# Designing a minibinder for a polysaccharide deacetylase

The target is a polysaccharide deacetylase from Candidatus Methanoperedens nitroreducens.

Target sequence: MSLDFTLTKFRALCSAIAQHYPTLTLAEYFEDAELPDRFAMMRHDIDRRAGSALGTARVEREFGIRATYYFRMNGSVFRPELIKEIEGMGHEVGYHYEVLGKAKES

Starting binder: SLKKRLADFLDEEIRKLKEEFNGKADILTVIINIGDTGEITMFVAIGPEIKKIVIATLTEESVTTTTYDPKTGEEVSRETEIFPESN

Predicted structure:
């Protein structure tokens, strides 16, 4: 299946979401005191091949969707200019790495 | 509060999904839809393929979470958690 065909399916998904739901970033969900009665949030966890995230981010922007992108903190994924471009489209960006889950568990 | 319950539920479900799909995807996408009645629907995707569907009913007292296989439409699991009394 070609890359263009894969983005075509993703574009159809974004179109359907935008027609039926207002969208929020995760930051808007956690920070806003008032939320719509219904909404959608799109979250992407980028673990490898961060370049592919530009494709999904551009399609989301076409439909006015602002999504949340979490990038893994490693050399193969941490690409500052790519991340800045995605943020510049209006998406929320964040980073994920090992957190101190042991402290919470004990 | 119901907002806090929702935040806690999402954090835990996403943690479980990342554990389940660790090493299996370059990009893991989770689509979270919150409906008018408080029903939560989550689609978990790798590329164009939906890998899991989760539907939950959340109240201030409990959450019931049902997981479905997207290929068969059949229920794989169901759990109910009763919350302790909140402040």
């Amino acid at each position: 299946m070609s890359l263009d065909f894969t983005l075509t399916k993703f574009r159809a998904l974004c179109s359907a979401i935008a027609q039926h739901y207002p969208t929020l970033t995760l930051a808007e969900y956690f920070e806003d005191a008032e939320l719509p009665d219904r909404f959608a949030m799109m979250r992407h966890d980028i673990d490898r091949r961060a370049g592919s995230a530009l494709g999904t981010a551009r399609v989301e922007r076409e439909f006015g969707i602002r999504a949340t992108y979490y990038f893994r903190m490693n050399g193969s994924v941490f690409r500052p200019e790519l991340i800045k471009e995605i943020e510049g489209m209006g998406h929320e960006v964040g980073y994920h790495y090992e957190v101190l889950g042991k402290a919470k568990e004990s | 509060s119901l907002k806090k319950r929702l935040a806690d539920f999402l954090d835990e479900e996403i943690r479980k999904l990342k554990e389940e799909f660790n090493g299996k995807a370059d990009i893991l996408t989770v689509i979270i839809n919150i409906g008018d009645t408080g029903e939560i629907t989550m689609f978990v995707a790798i590329g164009p393929e939906i890998k899991k569907i989760v539907i939950a009913t959340l109240t201030e007292e409990s959450v019931t979470t049902t997981t479905y296989d997207p290929k068969t439409g059949e229920e794989v699991s169901r759990e109910t958690e009763i919350f302790p009394e909140s402040n």

All structures and binding effects described here are predicted by computation, and none is measured.

## Helix and strand against the target

The first design carries L6R+L28E. In the starting binder, our current lead, helix residue L6 rests on target Y29, and strand residue L28 pairs its backbone with target D45. Predicted binding deteriorates sharply. R6 hardly reaches Y29, and E28 brings negative charge near target D45 and D47. Lost packing and repulsion may both contribute.

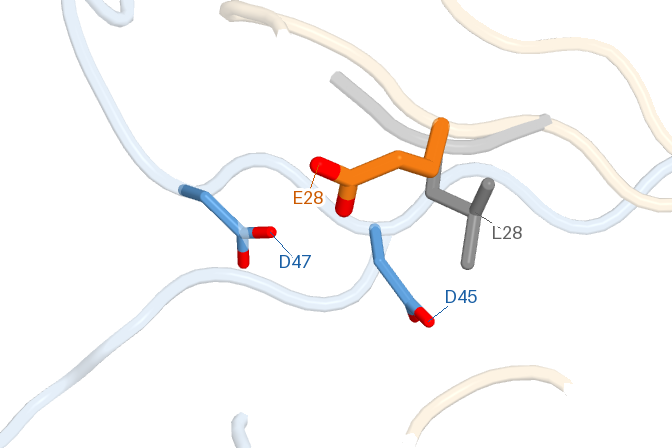
L28E beside target D45 and D47, with the old side chain gray, the new one orange and target residues blue. Dashes in these pictures mark polar contacts in a single prediction; the text follows the consensus of the predictions, so the two can differ.

Next comes A25D+L28K, pairing the same strand position with a loop alanine that grazes target D47 and R48. With these mutations in place, predicted binding falls steeply. K28 forms a salt bridge with D47, but binder D26 loses its backbone pairing with R48. A complementary charge evidently does not guarantee a gain.

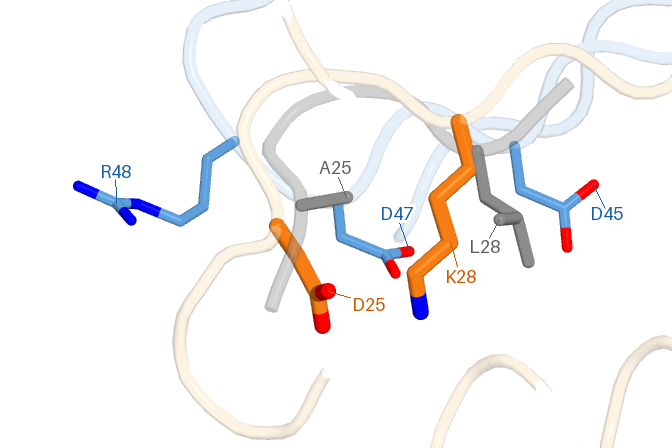
L28K and A25D with target D45, D47 and R48.

## The contacts at target Y29 and R48

K3R+G23T changes a helix lysine that packs on target Y29 and hydrogen-bonds to the backbones of Y29 and D32, plus a loop glycine lying loosely by target R48. The prediction places it below the current lead. R3 keeps the hydrogen bonds but packs on target L35 instead, while T23 bonds to R48 through its backbone. Leaving the tyrosine may be costly, though either mutation could be responsible.

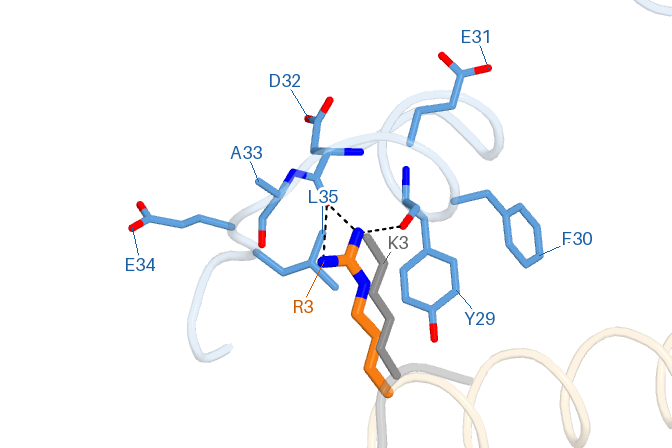
K3R with target Y29, D32, L35 and their neighbors.

K3T alters that lysine alone. Modelled binding is worse than that of the current lead. Threonine makes little contact with target Y29, probably because it is too short to supply lysine's packing and hydrogen bonds.

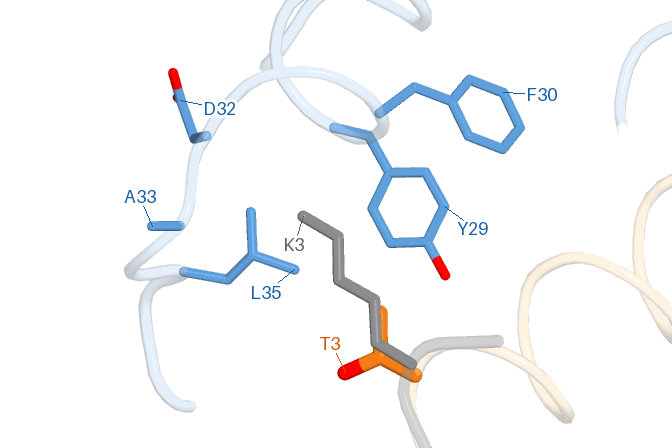
K3T near target Y29, F30 and D32.

G23D+K24L replaces two loop residues that only brush target R48. Predicted binding deteriorates greatly. D23 gains no salt bridge, L24 finds no stable partner, and binder K3 loses a hydrogen bond to target Y29. The loop may need glycine's flexibility, but these contacts leave the size of the drop unexplained.

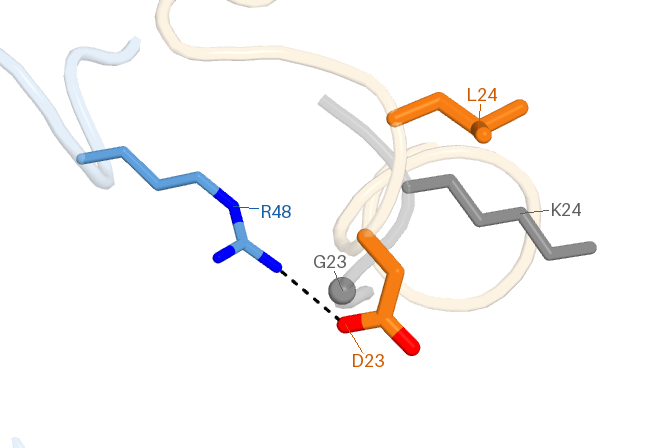
G23D and K24L beside target R48.

## The helix face and the region around target D45

In A7S+K18R, the original alanine packs on target F30 and the lysine forms a salt bridge with target D45. With both in place, predicted binding rises, and this becomes the current lead. S7 retains F30 and adds hydrogen bonds to target Y29. R18 keeps the salt bridge and reaches target H96, despite approaching the positive target R43. Either set of added contacts could explain the gain.

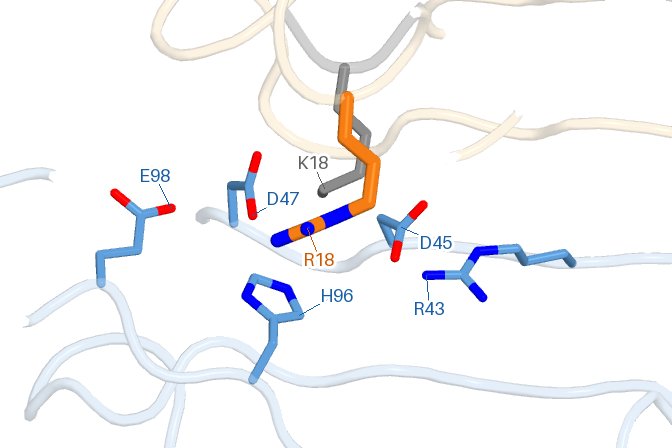
K18R among target R43, D45, D47, H96 and E98.

D26N neutralizes a strand residue that pairs with the backbone of target D47 and R48 and forms salt bridges with target R48 and R49. The calculation puts it level with the current lead, which stays. Asparagine preserves the pairing and packing, so the lost salt bridges seem to contribute little.

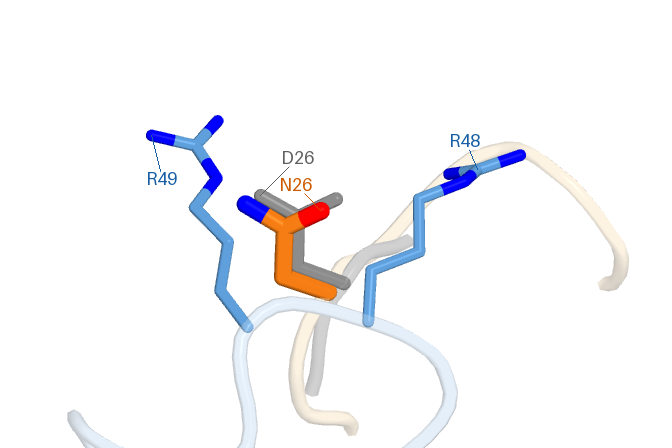
D26N with target R48 and R49.

S7V+L28E replaces the serine bonded to target Y29 and the leucine paired with target D45. Expected binding is worse than that of the current lead. V7 still touches target F30 but loses the hydrogen bonds, and E28 again crowds the negative charges of target D45 and D47. Both are plausible penalties.

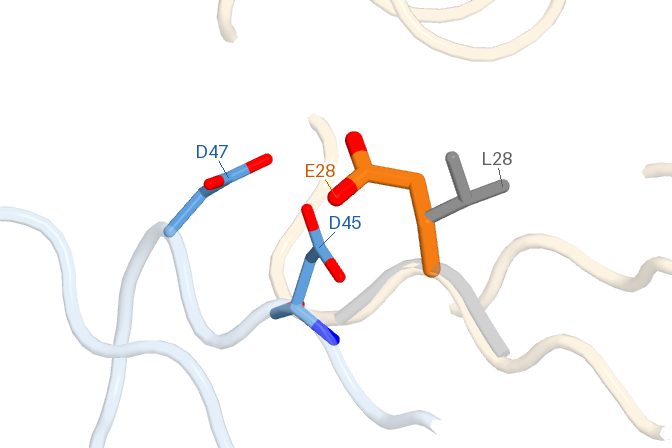
L28E next to target D45 and D47.

S7E changes only the serine, which contacts target Y29 and F30. Predicted binding deteriorates. Glutamate packs on both rings without the hydrogen bonds, suggesting that a large charged group suits this aromatic patch poorly.

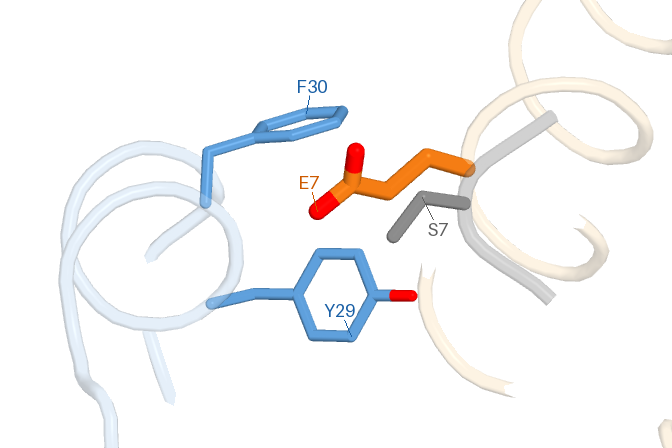
S7E against target Y29 and F30.

L28F puts a ring in place of the leucine whose backbone pairs with target D45. Predicted binding rises, making this the current lead. F28 keeps the pairing and packs on target D45 and D47, while binder K3 gains target F30. Some helix contacts go, including the S7 side-chain bond to target Y29. A broad, uncharged surface seems to serve better here than leucine or either charge.

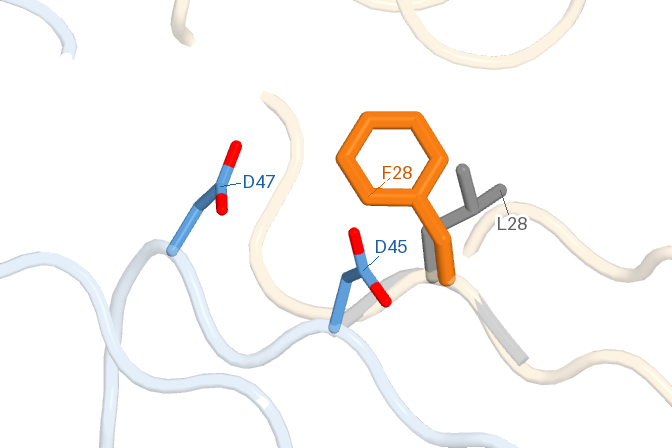
L28F with target D45 and D47.

K3N replaces the lysine that now packs on target Y29 and F30 and bonds to the backbones of Y29 and D32. The prediction ranks it far below the current lead. N3 retains only packing on Y29, and binder S7 loses F30. As with threonine, a short side chain apparently cannot anchor this end of the helix.

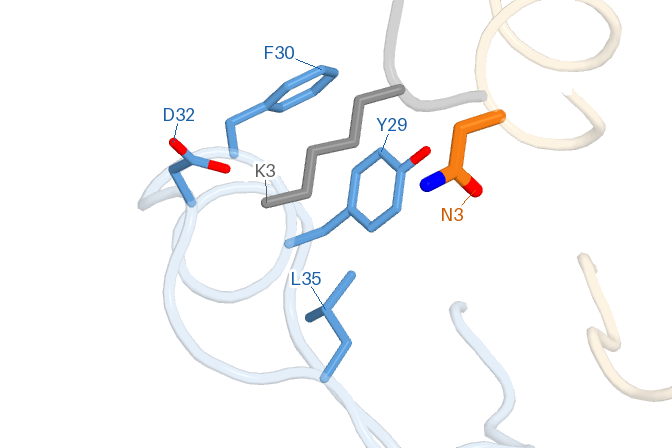
K3N near target Y29, F30, D32 and L35.

## The paired strand and its surroundings

N33G removes a strand side chain that rests on target Y21. Computed binding is much worse than that of the current lead. G33 only skims target F39 and A40. Glycine probably both sacrifices packing and destabilizes the strand.

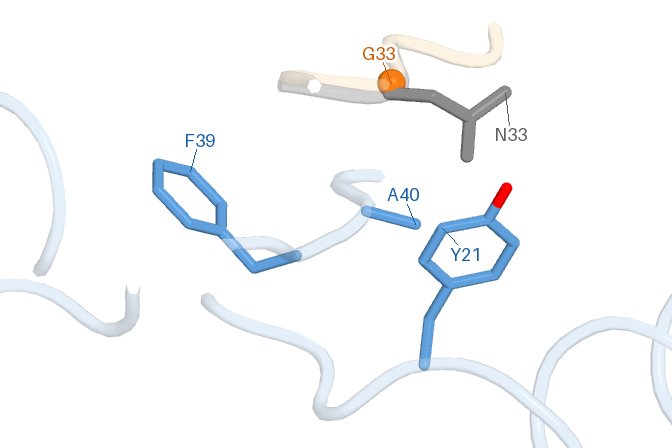
N33G with target Y21, F39 and A40.

K24I+T29F changes a loop lysine whose backbone bonds to target R48 and a strand threonine that packs on and bonds to target H44. Predicted binding holds steady, and the lead is unchanged. The binder shifts: F29 pairs with and packs on target R43, I24 nearly loses R48, and binder D26 loses its pairing with target D47 and R48. Gains and losses may cancel.

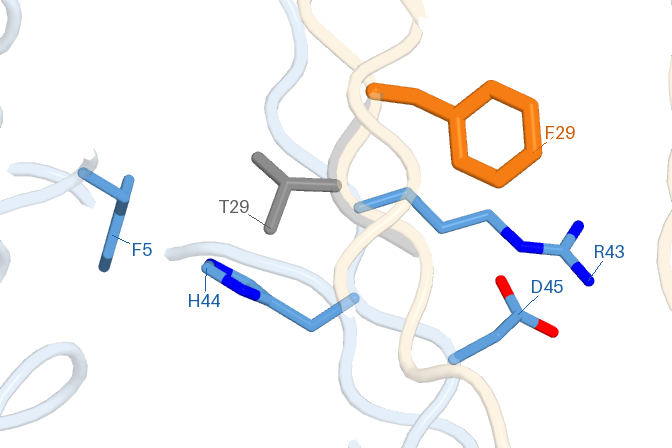
T29F with target F5, R43, H44 and D45.

K24D reverses the charge of that lysine, whose backbone holds target R48. With it in place, modelled binding stays level, so it is not carried forward. D24 keeps the hydrogen bond and adds a salt bridge to R48. As at binder position 26, charge pairing with this arginine seems to be worth little.

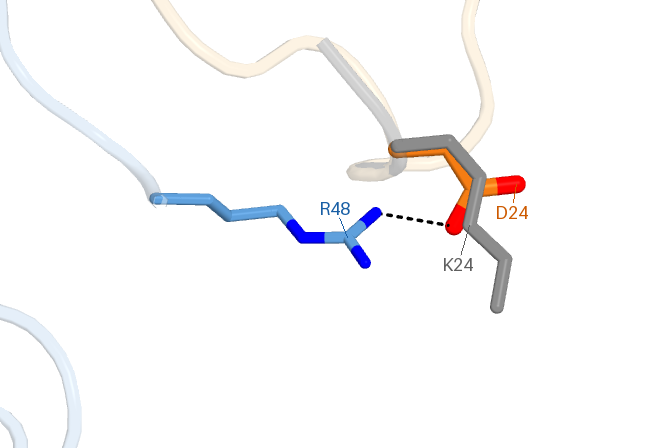
K24D beside target R48.

I34T replaces a strand isoleucine that packs on target F39 and pairs with its backbone. The calculation places it above the current lead, which it replaces. T34 itself only grazes target D37 and R38. Elsewhere, binder I14 gains packing on target R43 and D45, and binder R18 moves from its D45 salt bridge to pack on target D47. The benefit may come from resettling the whole interface, since the local contacts do not explain it.

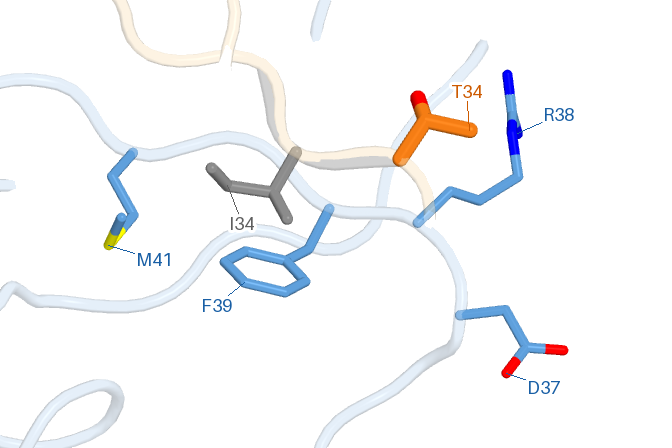
I34T with target D37, R38, F39 and M41.

G35D changes a loop glycine now paired with the backbone of target D37. Predicted binding is worse than that of the current lead. D35 contacts target Y21 and forms a salt bridge with target R38, but the binder shifts, losing the D37 pairing and the packing of its I14 on target R43 and D45. Glycine may permit a backbone shape that the lead's arrangement needs.

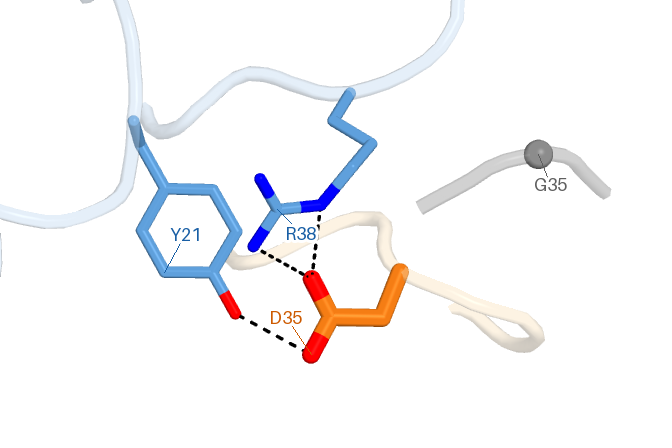
G35D with target Y21 and R38, the old binder overlaid on the new pose.

L2P changes a residue at the start of the helix that has only slight contact with target Y29. Predicted binding holds steady, and the lead stays. P2 is equally peripheral, and proline is generally tolerated in a helix's first turn.

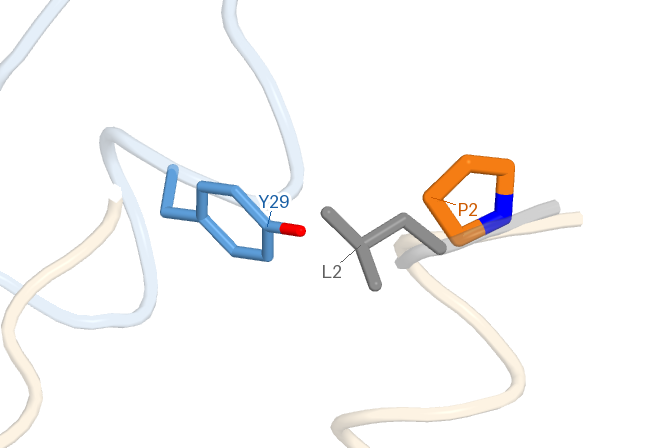
L2P near target Y29.

## What this target wants

The best design carries A7S+K18R+L28F+I34T and is predicted to bind far better than the start, with a confidently modelled interface.

Final binder: SLKKRLSDFLDEEIRKLREEFNGKADIFTVIINTGDTGEITMFVAIGPEIKKIVIATLTEESVTTTTYDPKTGEEVSRETEIFPESN

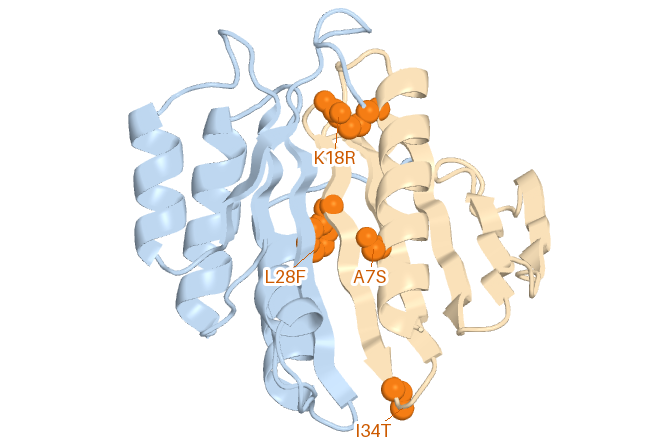
The final complex, with the target pale blue, the binder pale orange and side chains that differ from the start as orange spheres.

The predictions favor a strand that pairs along the target's backbone. In the final model, binder I27, T29, I31, N33 and G35 pair with target D45, R43, M41, F39 and D37, respectively, a register one residue away from the start. Binder F28 now packs among target F5, F10, L13, M42 and H44, a largely hydrophobic site suited to an aromatic ring. Binder P48 and I50 add backbone bonds to target F5 and L3.

On the binder's helix, the models favor lysine at 3, leucine at 6 and a small residue such as serine at 7, all against the target's Y29 and F30 patch. Binder I14 supplies packing, and a long positive side chain at 18 reaches target D47, H96 and E98. Threonine is preferred to isoleucine at binder position 34, and glycine is worth keeping at 35 and possibly 23.

The predictions argue against shortening binder K3, placing glutamate at 7 or putting glycine at 33. Charge at 28 also looks unfavorable, although it was tried only alongside other mutations. Salt bridges from binder positions 24 and 26 to target R48 bring little predicted benefit, so backbone pairing and packing deserve priority.